Scientist: An arginine on one of the target's helices lies within reach of two helices of our minibinder. The target is an HTH cro/C1-type domain-containing protein, or possibly one domain of it.

Its sequence is: MVLLRAHLGEALRRARQEQGRTLRQVSADAAVSLGYLSEVERGQKEPSSELLSAICMALDLPLSRVLTEVAQTVLVAEPTRLTVVGTNSAPKDIVDAA

The starting binder is: DIIDDIEDELKEGREMLKILKKALGDKDDDKPQVKIFSRALKALEKKFDELKDAGDDGGDPDEKTEEILFAIFEAIDDLIDQAMEIDKKLKN

Structure prediction before any mutation:
């Protein structure tokens, strides 16, 4: 089973790093411990809706944007991801949107 | 406590190292990734130990030392994340 929390954690970590923010800064803003945020980003914990919202608010990110990132990651990871049949290597170009 | 958080993170790093060794097997061909990870983790542990020893006179670390400790935690966390990415690709 594809672990949703792993993809969610990756998206949150990517967003934090793109902003140049540390685990310390975001965990303080979200009112969660440093270790907890690290575990969430690593996919070792699945945050409640309340904690996820707090983390997203700390990142100044809409939850919808995080969920869109997760959906793109899941799409690439699925065995039946979108592949253009008959084009020899085309499917990789579709995921460059960020 | 940042000291406790780093100690836990180092433990997680050592567990991740075991996972990588198991996933890559005992072949020397696969050891460059393990070797790089192991050396980086050891360097961070060494720096952490030096800071612990310097601040072992009790009380809270000063602001400069605290900033370095948080940077060490962040670096260990990044190493573990990179190792998890390698492990995921080996399972695909």

Colleague: That arginine is R42, and R13 and R24 add more positive charge to the target's site. Every structure and outcome here is computed, and none comes from an assay.

Scientist: The first trial makes the binder swaps E67R, E74W, D77E and M84R. On the target, E67 pairs with R24, D77 with R13 and R42, and M84 rests on R42. E74 pairs with R16 and hydrogen-bonds to the backbone of L23 and R24. Gain or loss?

Colleague: A large predicted loss, with no reliable binding arrangement. Putting arginines opposite target arginines may cause repulsion, and tryptophan cannot replace an acid.

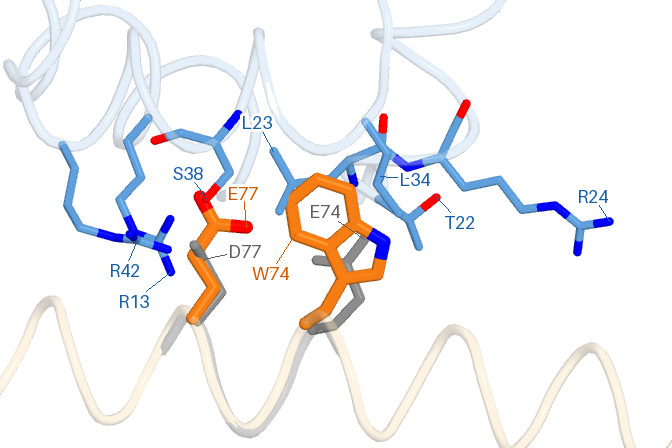
E74W and D77E, overlaid on the earlier pose near target R13, L23 and R42, with old side chains gray, new ones orange and target residues blue. Throughout, dashed lines are the polar contacts of just the one model drawn; the text counts only contacts that most of the models share.

Scientist: Next come D5M, E74L and K88H. D5 grazes target L34, E74 has its polar network, and K88 pairs with target E10. True or false: binding weakens?

Colleague: True, it is predicted to weaken greatly, and the binder finds no clear position. Giving up two salt bridges may be the reason.

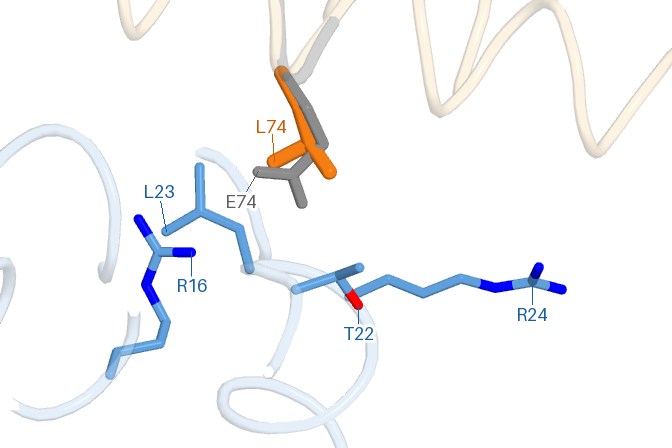
E74L, overlaid on the earlier pose beside target R16, T22, L23 and R24.

Scientist: Would D30H, E50K and E74D improve our hit? Of these residues, only E74 steadily touches the target.

Colleague: No, a predicted setback, and the placement is uncertain. Aspartate may fall short of glutamate's partners, but the distant swaps could also matter.

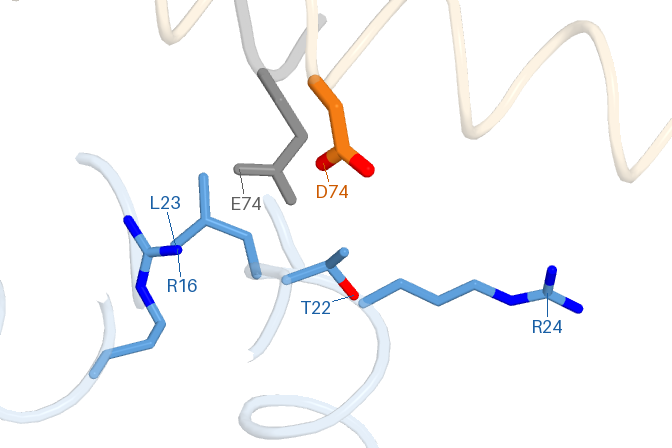
E74D beside target R16, T22, L23 and R24.

Scientist: Can you tell me whether binding gets worse or better with F70Y, E74D and D81F? F70 lies against target R24 and L34, E74 bridges to R16, and D81 pairs with R13.

Colleague: Better, most likely, so this becomes the best design so far. Y70 keeps the same partners, D74 only brushes T22 and L23, and E67 loses its bridge to R24. F81 lies against target R13, E41 and R42. A ring can cover the flat ends and carbon stems of arginines, which may outweigh the lost bridges. Evidently E74D is tolerable in this company.

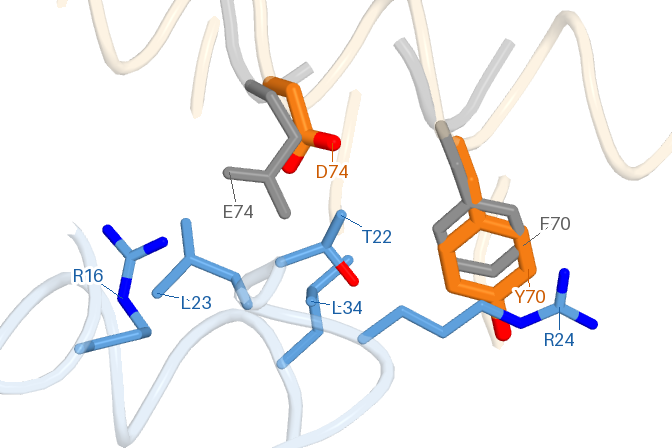
E74D and F70Y beside target R16, L23, R24 and L34.

Scientist: Is binding worse or better with E9S, I80Q, F81Q and M84W? E9 bonds to target S38 and R42, and the other three all lean on R42.

Colleague: Much worse, by prediction, with no dependable fit. The glutamines probably strip nonpolar cover from R42.

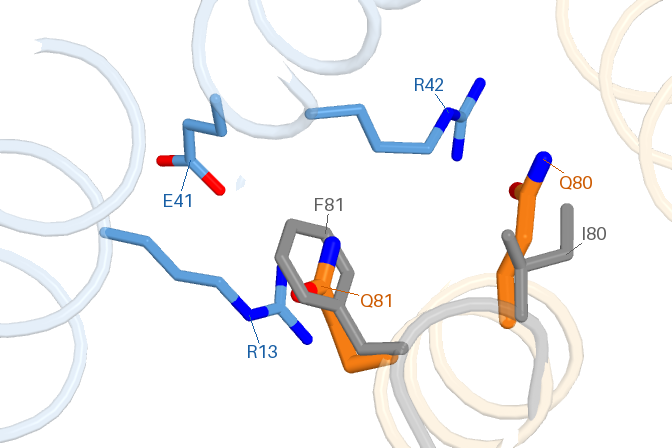
F81Q and I80Q, overlaid on the earlier pose near target R13, E41 and R42.

Scientist: Would E9K, I80L, M84E and K88R be a gain or a loss? The first three residues contact target R42, and K88 is the one that pairs with E10 at the start.

Colleague: A predicted gain, and all four carry forward. L80 still rests on R42, while E84 lies along it, pairs with it and hydrogen-bonds to target Q44. Binder E12 picks up a bridge to R42 as D77 drops one. K9 keeps the bond to S38 despite sitting near R42's like charge, and R88 just skims V2. The new acid partners for R42 plausibly explain the gain.

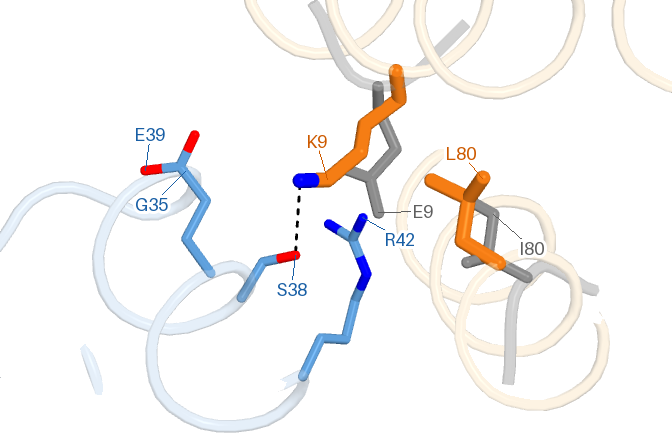
E9K and I80L near target S38, E39 and R42.

Scientist: Now E12N, D77L and F81I. E12 pairs with target R42, D77 bonds to R13 and S38, and F81 covers R13 and R42. True or false: this falls behind the best design so far?

Colleague: True, far behind in the prediction, with no settled pose. Removing two acids and a ring likely leaves both arginines poorly matched.

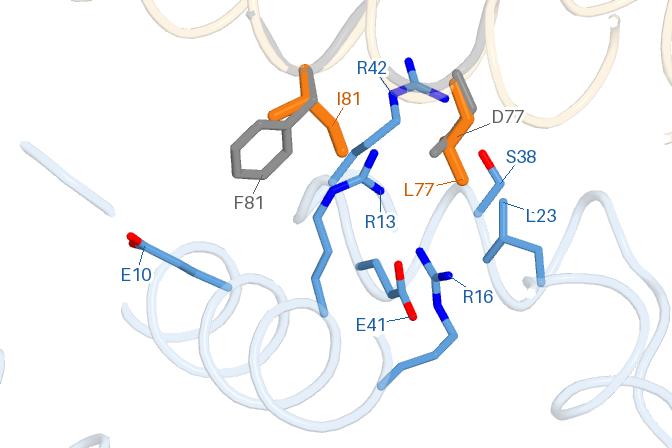
D77L and F81I, overlaid on the earlier pose near target R13, S38 and R42.

Scientist: Would E12V, Y70Q, D77T and F81Y be an improvement? They replace those same three residues, plus the ring on target R24 and L34.

Colleague: No, a severe predicted setback, with no convincing fit. Position 81 stays aromatic, so I suspect the missing acids or the lost ring at 70.

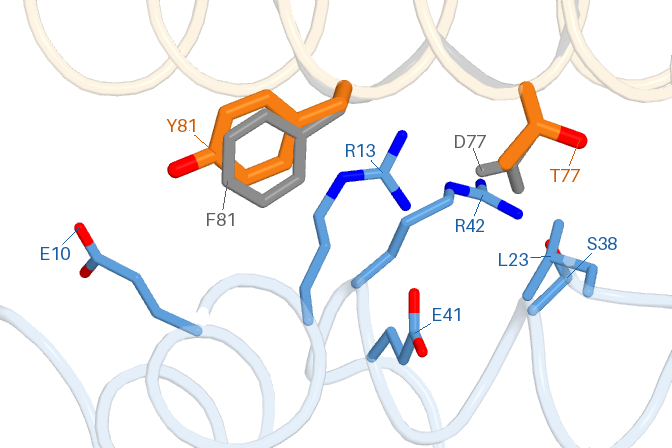
D77T and F81Y, overlaid on the earlier pose near target R13, L23 and R42.

Scientist: Which way does binding go with Y70E, F81Q and E84Q? Both rings lie on target arginines, and E84 bonds to R42 and Q44.

Colleague: Most likely much worse, and no arrangement stands out. Even an acid near R24 does not seem to make up for losing two rings and the charge at 84.

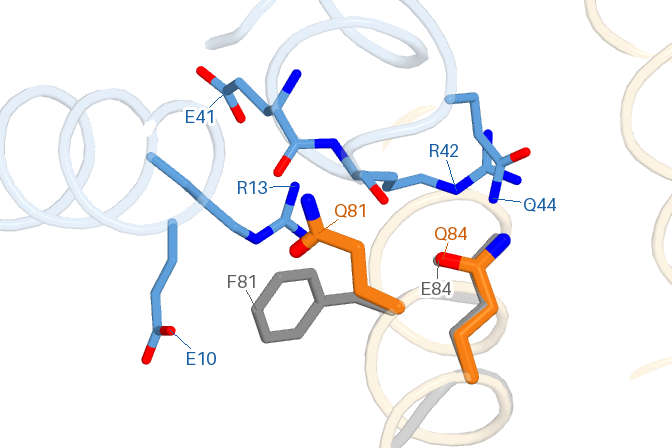
F81Q and E84Q, overlaid on the earlier pose near target R13, R42 and Q44.

Scientist: Worse or better with K9L, E66A and Y70Q? K9 hydrogen-bonds to target S38, E66 pairs with R24, and Y70 lies against R24 and L34.

Colleague: Far worse is the prediction, without a trustworthy pose. R24 stands to lose both an acid and a ring, and leucine cannot hydrogen-bond through its side chain.

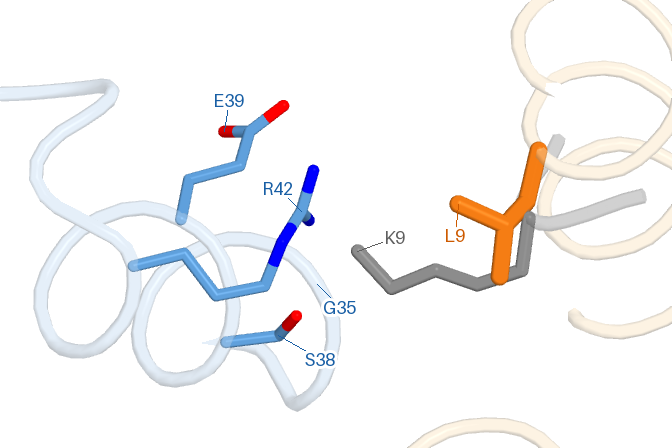
K9L, overlaid on the earlier pose near target S38, E39 and R42.

Scientist: Are E67N, F73V and R88I a gain or a loss? E67 again pairs with target R24 in this design, F73 sits on L23, L34 and S38, and R88 skims V2.

Colleague: A heavy predicted loss, leaving the placement unresolved. Valine may be too small to span the two leucines, and asparagine lacks the charge for R24.

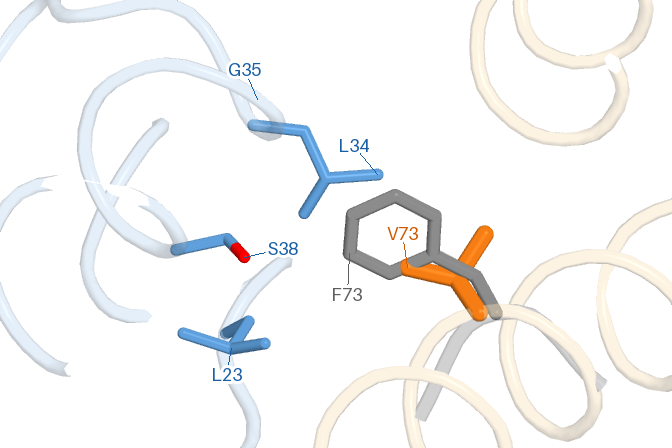
F73V, overlaid on the earlier pose near target L23, L34 and S38.

Scientist: Take K9R, E12Y, Y70F and D78L. K9 bonds to target S38, E12 to R42 and D78 to R13, while Y70 covers R24 and L34. True or false: binding suffers?

Colleague: True, it is expected to suffer badly, with no clear docking position. The starting design accommodates F70, so the two lost acids are likelier causes.

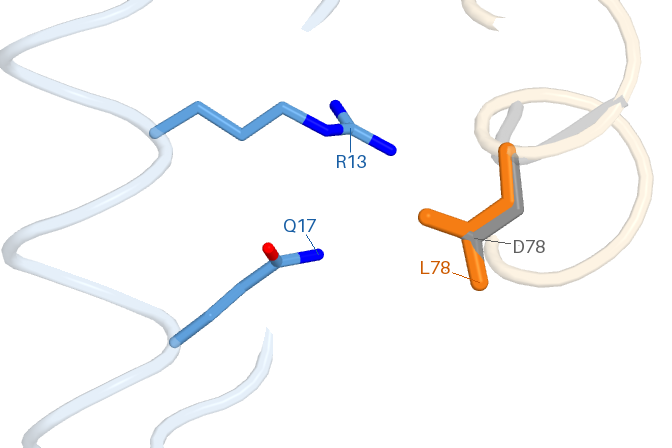
D78L, overlaid on the earlier pose beside target R13 and Q17.

Scientist: Would D1S, Q33I and F73Y improve on the best design so far? D1 and Q33 have no lasting target contact, and F73 touches L23, L34 and S38.

Colleague: Yes, a predicted improvement, and all three stay. Y73 holds both leucines but no longer S38, while S1 and I33 remain off the interface. Binder E12 is also no longer close to the like charge of target E39. That may help, but the contacts offer no clear explanation.

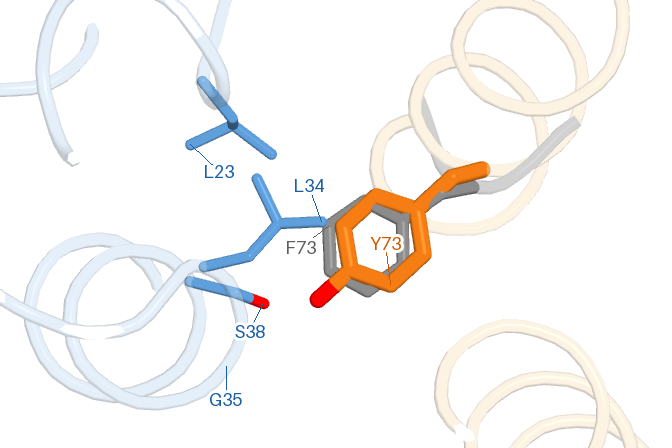
F73Y beside target L23, L34 and S38.

Scientist: What happens to binding with F37N, E67D and E85K? None of the three old residues now holds a steady target contact.

Colleague: Most likely it gets better, and these carry forward too. D67 pairs with target R24, K85 grazes E10, and N37 stays out of contact. Binder R88 now rests on A6 and hydrogen-bonds to the backbone of R42. Firmer contacts at both ends of the site may account for the gain.

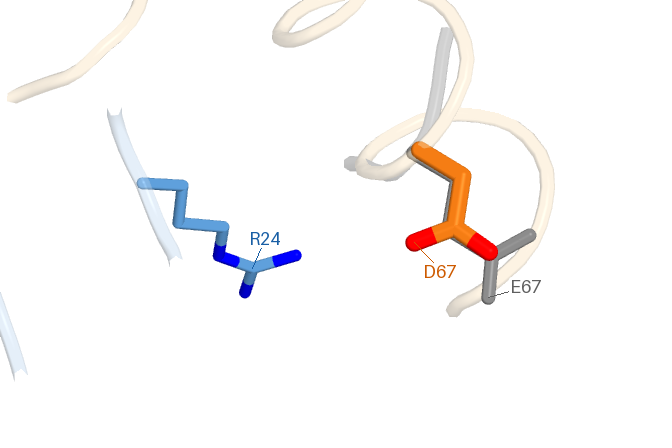
E67D beside target R24.

Scientist: Is it worse or better with E66D, Y73V and K85Y? E66 pairs with target R24, Y73 spans L23 and L34, and K85 grazes E10.

Colleague: Much worse, as modelled, and the binder shifts. D66 and Y85 make no steady contact, and V73 reaches only L34. Both trials with valine at 73 fare badly, suggesting that the patch needs a larger side chain.

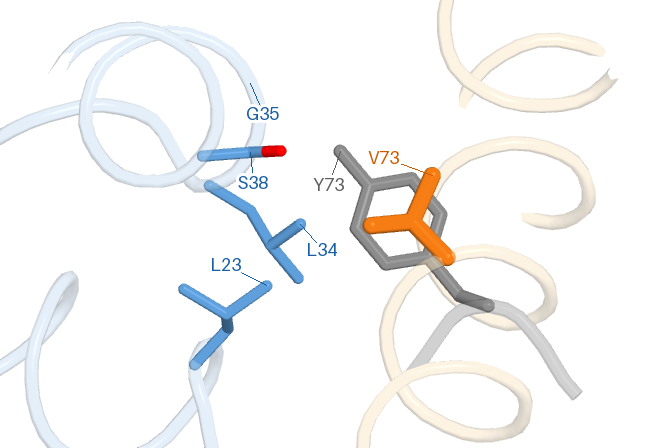
Y73V beside target L23, L34 and S38.

Scientist: Gain or loss with I2M, D78E, E84Q and R88S? I2 brushes target L34, D78 bonds to R13 and Q17, and E84 to R42 and Q44. R88 touches A6 and R42's backbone, and pairs with E10.

Colleague: A large predicted loss. E78 keeps both partners, but M2 and S88 hold none. Q84 still lies on R42 and hydrogen-bonds to it, without the salt bridge or the Q44 bond. The changes at 84 and 88 probably loosen this end.

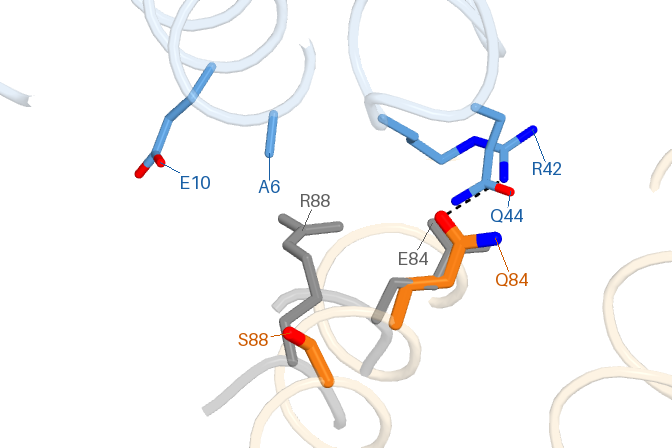
E84Q and R88S near target A6, E10, R42 and Q44.

Scientist: Consider K9D, E66Q, E84K and R88K. K9 bonds to target S38, E66 to R24, E84 to R42 and Q44, and R88 to E10 and R42's backbone. True or false: binding declines?

Colleague: True, the predicted decline is steep, with no reliable pose. Lysine at 84 may repel R42, and glutamine at 66 cannot form a salt bridge.

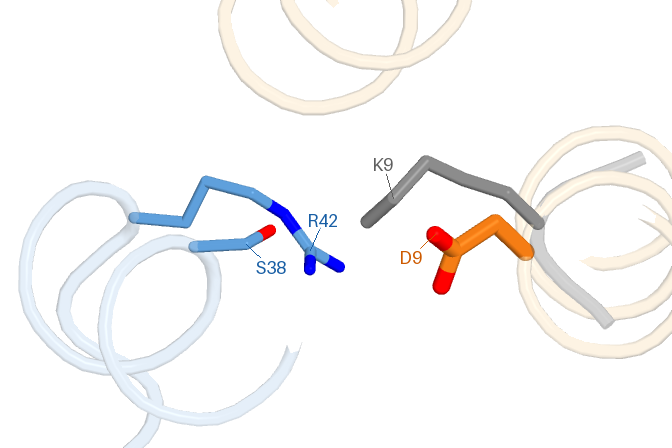
K9D, overlaid on the earlier pose beside target S38 and R42.

Scientist: Which design comes out best overall?

Colleague: The one completed by F37N, E67D and E85K. It is predicted to bind far better than the start, with a confidently modelled interface.

Its sequence is: SIIDDIEDKLKEGREMLKILKKALGDKDDDKPIVKINSRALKALEKKFDELKDAGDDGGDPDEKTEDILYAIYDAIDDLLFQAEKIDRKLKN

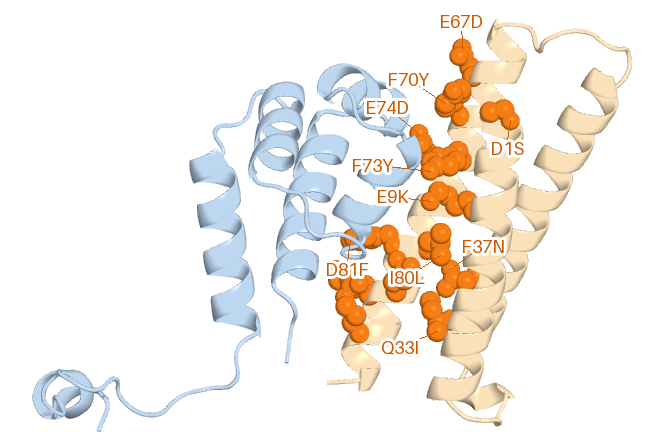
The final complex, with the target pale blue, the binder pale orange and side chains that differ from the start as orange spheres.

Scientist: So what does this target want from a binder?

Colleague: The predictions favor acids and nonpolar cover around its arginines, mostly supplied by the binder's third helix. Binder E66 and D67 pair with R24, D77 and D78 with R13, and E12 and E84 with R42. L80 covers R42, and F81 lies across E10, R13 and R42. Aromatic rings at 70 and 73 suit the patch formed by target L23, L34 and the stem of R24. Arginine at 88 reaches A6, E10 and R42's backbone, and K9 hydrogen-bonds to S38.

They disfavor neutralizing those acids, putting a positive charge at 84, shrinking 73, or trading the rings at 70 and 81 for glutamine. Every trial combines several swaps, so these preferences are inferences, and no single swap can take the credit.